# Side-chain replacements in a minibinder for a DUF306 protein

The target was a DUF306 domain-containing protein from Odoribacteraceae.

Target sequence: MKTILFLILIGLGVTACNSSRNIVKLTGVKWVLEKLDGKPLQMKENGNKVYIHFNDTEKRADGMAGCNRFFGGYELDGKTLKFSQMGSTRMACPDMEVESAFFKMLENTDRFEIKDHTLLLMNRNQVLAEFKSEPLKEK

Starting binder sequence: GLPLVRKFTAVVPKGKPTSEVREFIHEFVEKFMEQLGRDKAKATVVWRRVEGNDVYYDVEYDFGADVPKQVEIPPNQ

In silico complex, binder last:
Amino acid sequence: MKTILFLILIGLGVTACNSSRNIVKLTGVKWVLEKLDGKPLQMKENGNKVYIHFNDTEKRADGMAGCNRFFGGYELDGKTLKFSQMGSTRMACPDMEVESAFFKMLENTDRFEIKDHTLLLMNRNQVLAEFKSEPLKEK
Amino acid sequence: GLPLVRKFTAVVPKGKPTSEVREFIHEFVEKFMEQLGRDKAKATVVWRRVEGNDVYYDVEYDFGADVPKQVEIPPNQ
């Protein structure tokens, strides 16, 4: 189905025998926002989430910020991460302030770190946001 | 129940291909339909304008209409 990706995975799998202990990959994972600007996320609308997903093939980030969706490009080089060309929907939602702060955080991001199931988006040494991965999908 | 016709705005950077914008709008409507338990919707861009480096698309969607293959976007405005 994705034959080019299979060839790449085969090559990488041969060389990376021991590094898997630190690997929740940035891509292919749904990252649910838990802290923004050092504070636990508080949503006015119960059940609304803020999350981001990174698609490796298209280099596209997308997700939800409350009741609105967003998308954009990202560039990844080692731990350097920058977002670009962001678009979104704009419906009136109880959590518009959270949405605005989230997009500002994305704009300011220049790197990331992953520790276990936690993603940190950062500017230099400052942690801007903390996400948790959703549990692995069942098959 | 819920209204049959609903509205939202999509805001995207200038220079995004029309096909990419159409797909984004379509994906949003599909996700929303799944939450409502519906399998049919027609989404129509009823207004398009440029402000600075952003393009605003005002979208209406209708749960009772035959669904076109693609979201319609009017010619340049």

All structures and effects on binding described here were computed, and none was measured.

## 1. Val12Phe

Val12, in the binder's first strand, rested against target Phe71 and was replaced by phenylalanine. Computed binding went down relative to the starting design, which remained the parent sequence. The variant could not be placed reliably on the target. A site that accommodated a compact valine may have had too little room for an aromatic ring.

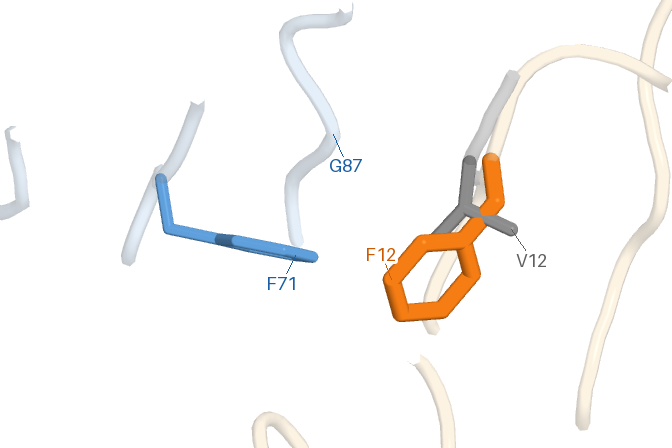
Val12Phe is shown with the old side chain in gray, the new one in orange, and target Phe71 and Gly87 in blue. In every panel, a dashed line is a polar contact in that particular model; some don't hold up in repeat predictions, and the text doesn't count them.

## 2. Asp54Lys

Lysine reversed the charge of Asp54, a residue in the binder's third strand with no lasting target contact. The result was a large predicted loss, and aspartate was retained. No dependable binding arrangement emerged, and direct contacts did not explain why. Added positive charge may have been unfavorable opposite a target surface bearing arginines such as Arg90.

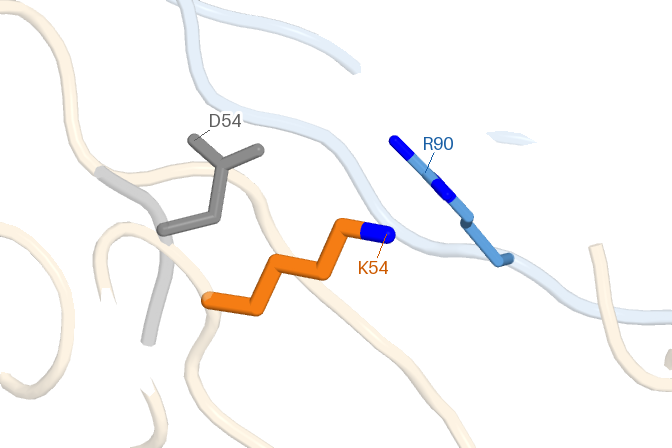
The Asp54Lys variant is superimposed on the parent's pose, with target Arg90 drawn.

## 3. Ala10Asn

Ala10 in the first strand only grazed target Ser88 and Thr89. Its replacement by asparagine was predicted to impair binding severely and was not kept. The position of the binder became uncertain. Because the neighboring binder residues hydrogen-bonded to the target backbone, a larger, polar side chain here may have hindered the close approach of the strands.

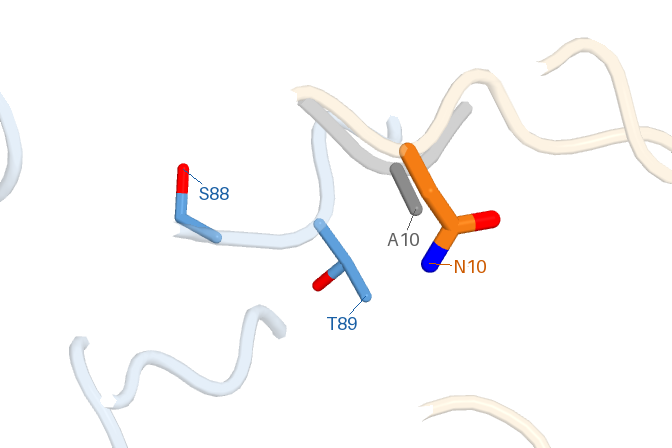
Ala10Asn is overlaid on the parent's pose beside target Ser88 and Thr89.

## 4. Lys16Leu

Leucine took the place of Lys16, a binder loop residue lying against target Phe71 and Gln85. The modelled interface improved, and this design became the parent sequence.

Leu16 kept the contact with Phe71 but not with Gln85. Binder Pro13 now also touched Phe71, while binder Glu27 lost its salt bridge to target Arg60. The benefit plausibly came from removing a positive charge near an arginine-bearing surface, and need not have depended on leucine's own packing.

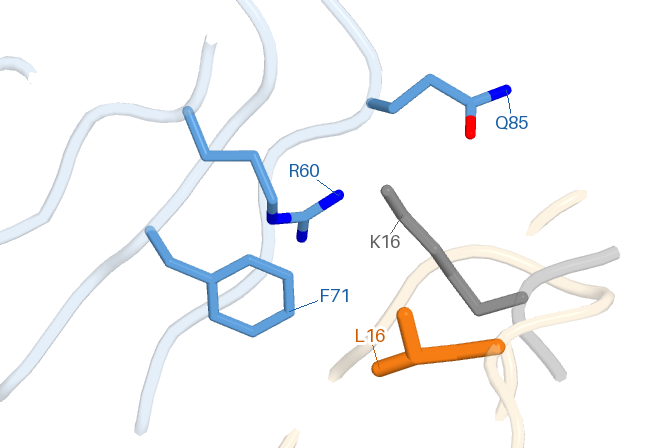
Lys16Leu appears with target Arg60, Phe71 and Gln85.

## 5. Thr9Asn

Thr9, in the first strand, formed a backbone hydrogen bond with the backbone of target Arg90. Exchanging it for asparagine was predicted to destabilize the complex, so threonine stayed. The hydrogen bond survived, leaving the loss unexplained by contacts. Threonine's branched side chain generally favors an extended strand more than asparagine does, and may have helped hold the backbone ready for pairing.

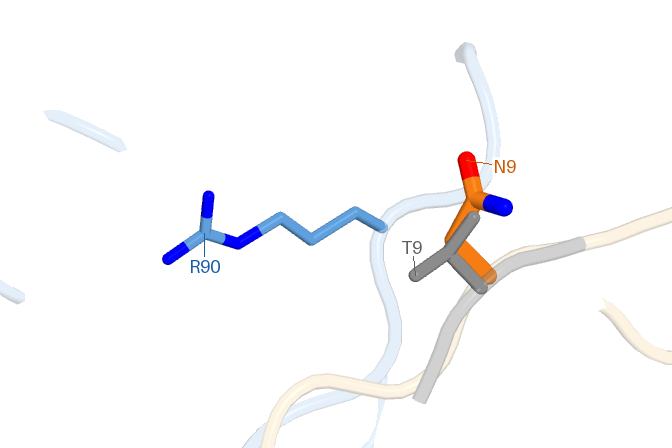
Thr9Asn is shown next to target Arg90.

## 6. Phe24Trp

From the binder's first helix, Phe24 reached a broad target patch formed by Arg69, Phe70, Phe71, Ser88 and Thr89. With tryptophan in its place, computed binding fell sharply, and the design was set aside. No well-defined complex was obtained. Both side chains are aromatic, so the likely difficulty was fitting the larger indole into a space suited to a phenyl ring.

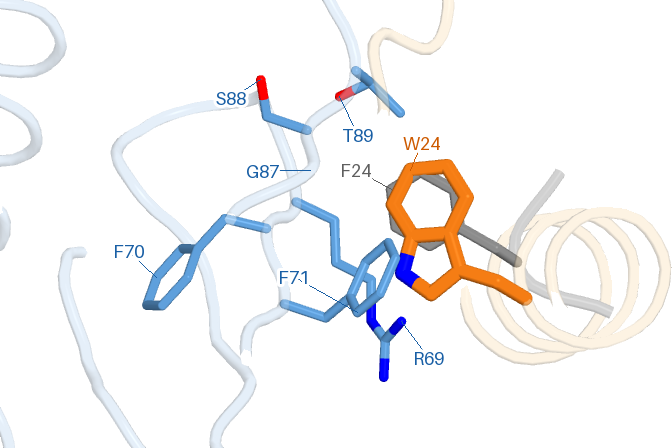
Phe24Trp is drawn among target Arg69, Phe70, Phe71, Gly87, Ser88 and Thr89.

## 7. Glu27Ile

In the parent sequence, Glu27 of the first helix lay against target Arg69 and formed a salt bridge with it. Replacement by isoleucine brought a large predicted loss and was not carried forward. The variant had no reliable bound orientation. Isoleucine cannot pair with arginine's positive charge, which suggested that the carboxylate supplied something nonpolar contact could not.

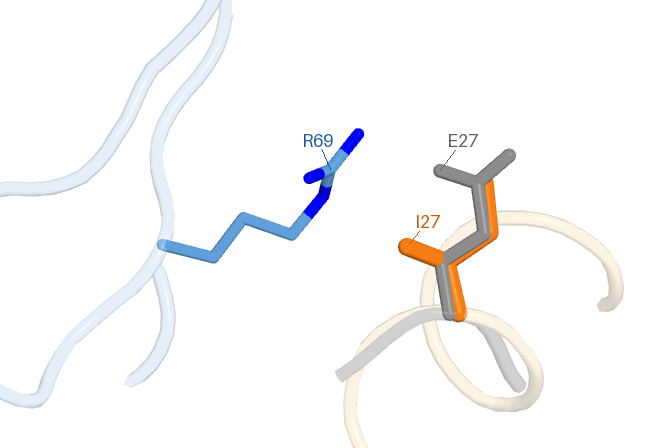
Glu27Ile is laid onto the parent's pose near target Arg69.

## 8. Phe32Gln

Phe32, farther along the same helix, touched target Met91 and was changed to glutamine. This replacement was predicted to stabilize the complex, and it joined Leu16 in the parent sequence.

Gln32 still touched Met91, while binder Phe24 lost its contact with target Phe70. These contacts did not account for the gain. A flexible, polar side chain may have suited a partly exposed position better than a rigid hydrophobic ring.

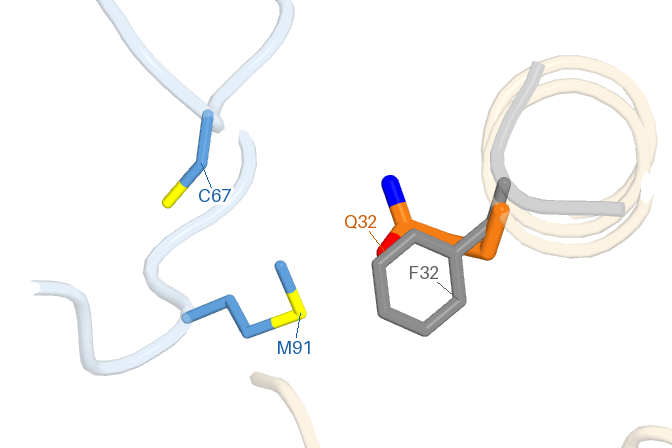
Phe32Gln is shown with target Cys67 and Met91.

## 9. Phe28Leu

Leucine was substituted for Phe28, a helix residue nestled against target Asn68, Arg69, Thr89 and Met91. The modelled interface deteriorated greatly, and the parent sequence kept its phenylalanine. The variant's placement was too uncertain for contacts to be assigned. Hydrophobicity alone seemed insufficient here, perhaps because leucine lacks the reach and flat face of the ring.

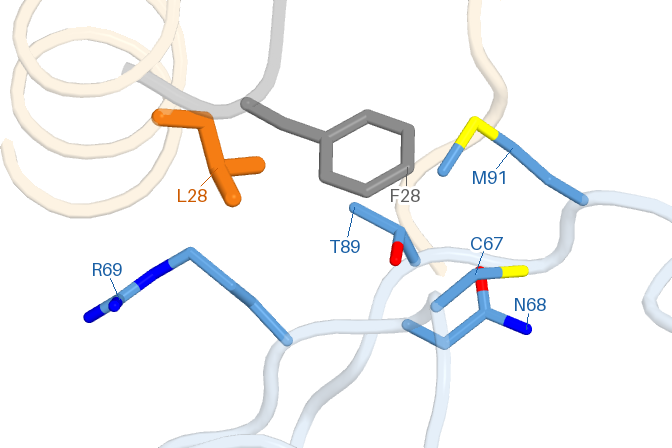
Phe28Leu appears beside target Cys67, Asn68, Arg69, Thr89 and Met91.

## 10. Val11Lys

Val11 in the first strand shared a backbone hydrogen bond with target Ser88 and leaned on target Arg90. A lysine at this position left computed binding about the same and was not adopted. The hydrogen bond persisted, although the new positive charge sat near Arg90. The backbone interaction probably mattered most, and lysine's flexibility may have limited the repulsion.

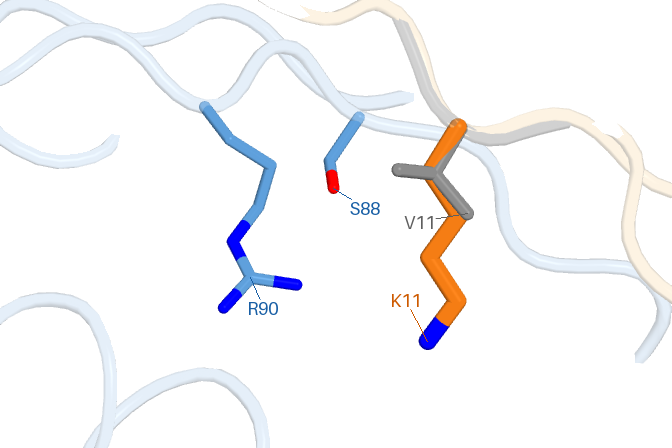
Val11Lys is drawn with target Ser88 and Arg90.

## 11. Glu27Trp

Binder Glu27, still salt-bridged from the helix to target Arg69, was replaced by tryptophan. This design was predicted to impair binding greatly, and the parent sequence stood.

Trp27 lay against target Asp62 and Arg69, but the salt bridge was gone. Binder Lys31 moved its contact from target Met64 to Arg69, while binder Pro13 and Gln32 lost touch with target Phe71 and Met91, respectively. As with isoleucine, removal of the negative charge was the likely cause, and the new packing apparently could not compensate.

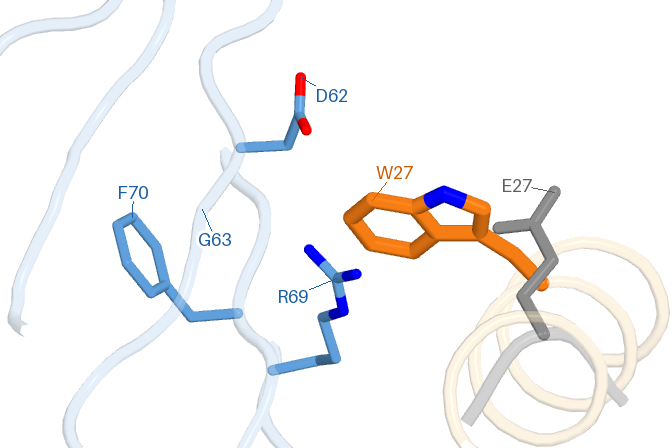
Glu27Trp is shown near target Asp62, Gly63, Arg69 and Phe70.

## 12. Lys31Asp

Lys31, a helical turn beyond Glu27, contacted target Met64 and was exchanged for aspartate. Computed binding went up, and Asp31 entered the parent sequence alongside Leu16 and Gln32.

The aspartate formed a salt bridge with target Arg69 in place of the Met64 contact, and binder Phe24 regained its contact with target Phe70. Reversing the charge probably turned an unfavorable neighbor of the arginine into an attractive partner.

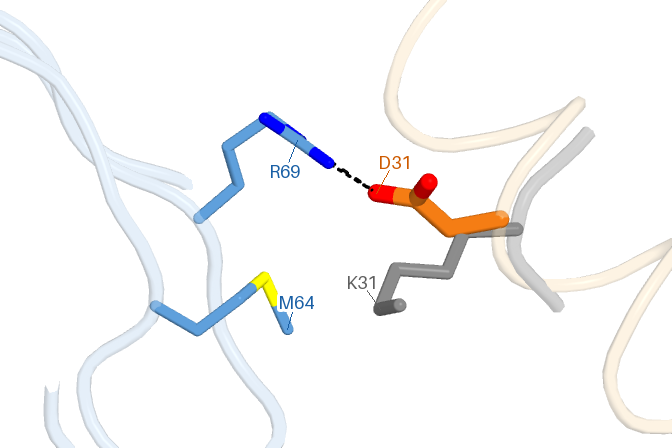
Lys31Asp appears with target Met64 and Arg69.

## 13. Phe28Ile

Isoleucine replaced Phe28, which at this stage extended from the helix to target Asn68, Thr89 and Met91. A large predicted loss followed, and the replacement was dropped.

Ile28 touched target Arg69 and Thr89 but reached neither Asn68 nor Met91. Binder Pro13, Phe24 and Gln32 also lost their respective contacts with target Phe71, Thr89 and Met91. The spread of these changes suggested that the ring helped seat the whole binder, a role neither aliphatic substitute could fill.

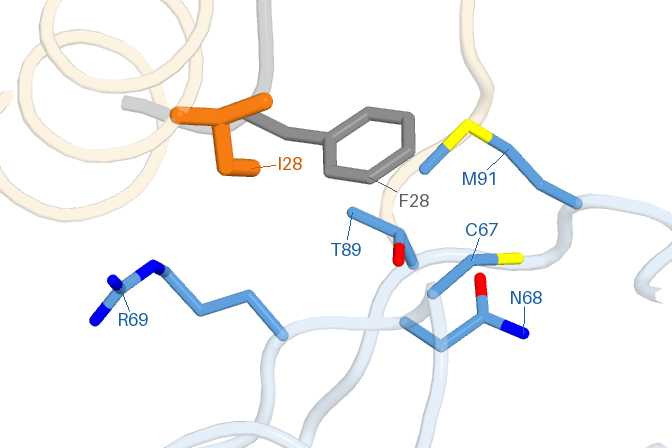
Phe28Ile is drawn among target Cys67, Asn68, Arg69, Thr89 and Met91.

## 14. Leu16Thr

Leu16, the loop residue resting on target Phe71, was changed to the smaller, more polar threonine. Predicted binding was essentially unchanged, and leucine remained in the parent sequence. Thr16 made no persistent target contact. Packing against Phe71 from this position therefore seemed dispensable, supporting the inference that the earlier gain came mainly from removing lysine.

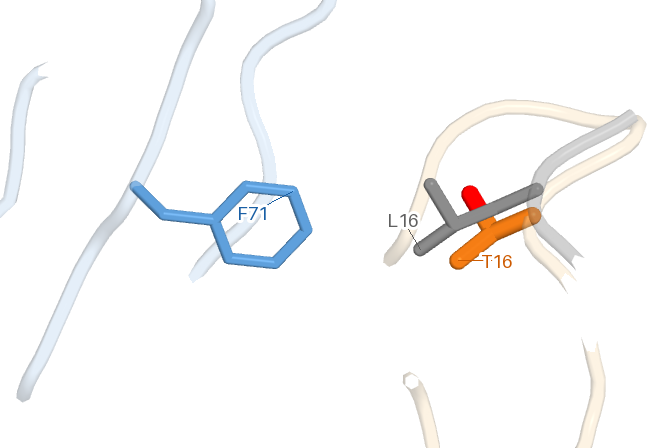
Leu16Thr is shown beside target Phe71.

## 15. Thr18Lys

Thr18, near the beginning of the first helix, had no sustained contact with the target and was replaced by lysine. There was no appreciable predicted gain or loss, and the parent sequence was left as it was. Lys18 likewise stayed clear of the target, presumably too far away for its charge to matter.

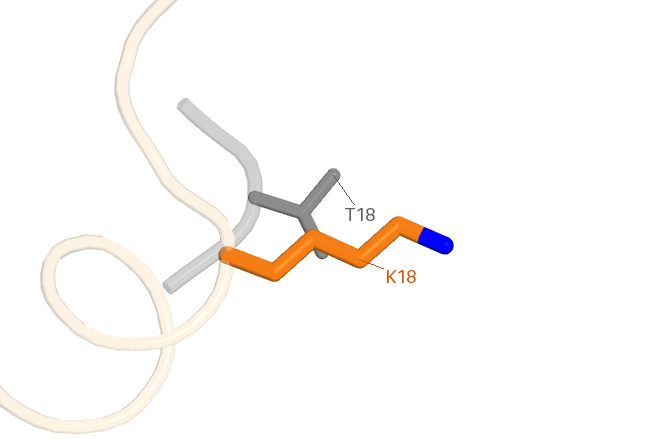
Thr18Lys is shown with no target residue near enough to be drawn.

## 16. Glu20Tyr

Tyrosine was introduced at Glu20, a first-helix residue that made no consistent target contact in the parent sequence. Computed binding held roughly level, and the design was not taken forward. Tyr20 did settle against target Arg60 and Phe71. The added packing may have been worth little, or may have been offset by the loss of a negative charge near the arginine.

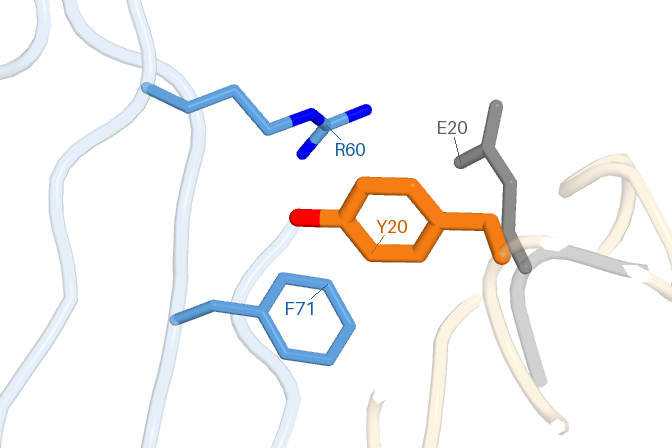
Glu20Tyr appears with target Arg60 and Phe71.

## 17. Phe28Glu

Phe28, the helix residue in contact with target Asn68, Thr89 and Met91, was replaced by glutamate. The change was predicted to destabilize the complex severely and was not retained.

Glu28 formed a salt bridge with target Arg69 and touched Thr89, but the binder shifted on the target. Its Pro13 parted from target Phe71, and its Gln32 from target Met91. Charge pairing with Arg69, apparently useful from positions 27 and 31, seemed no substitute for the aromatic ring at position 28.

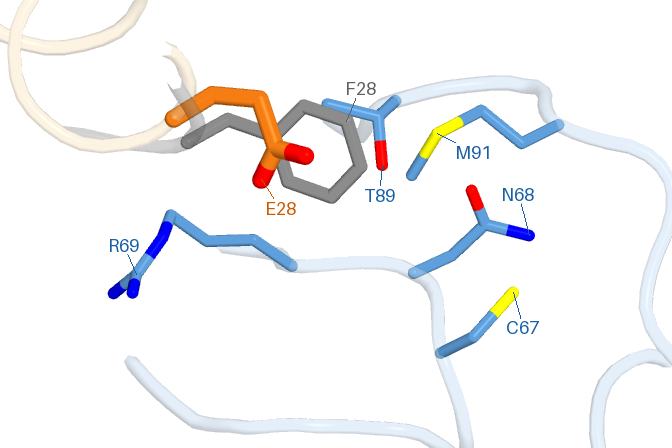
Phe28Glu is drawn with target Cys67, Asn68, Arg69, Thr89 and Met91.

## The best design and what the target favors

The best design of the series combined Lys16Leu, Lys31Asp and Phe32Gln. It showed a large predicted gain over the starting binder, and its interface was modelled with confidence.

Final binder sequence: GLPLVRKFTAVVPKGLPTSEVREFIHEFVEDQMEQLGRDKAKATVVWRRVEGNDVYYDVEYDFGADVPKQVEIPPNQ

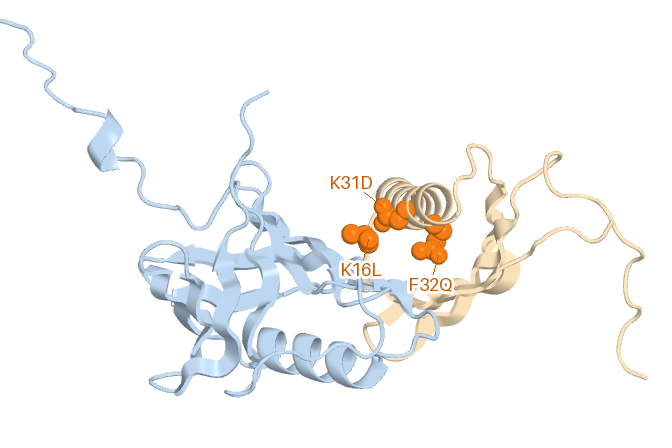
The whole final complex is shown with the target in pale blue, the binder in pale orange, and the side chains that differ from the start as orange spheres.

The predictions favored a binder that met this target with both a strand and a helix. In the strand, binder Thr9 and Val11 paired through their backbones with target Arg90 and Ser88. Binder Phe8 covered target Thr89 and Met91, while Val12 and Pro13 met target Phe71. Compact side chains suited this stretch: threonine at position 9 and alanine at 10 were preferred to asparagine, and valine at 12 to phenylalanine. Position 11 tolerated lysine.

On the helix, the predictions favored phenylalanine at both 24 and 28, together spanning the target surface from Phe71 to Met91. Tryptophan at 24, and leucine, isoleucine or glutamate at 28, were strongly disfavored. Acidic side chains were preferred at 27 and 31, near target Arg69, and glutamine served better than phenylalanine at 32.

Elsewhere in the binder, loop position 16 accepted leucine or threonine, and positions 18 and 20 were indifferent to the replacements tried. The predictions argued against lysine at 16, 31 or 54, and against giving up a central phenyl ring or the charge of Glu27, even in exchange for new contacts.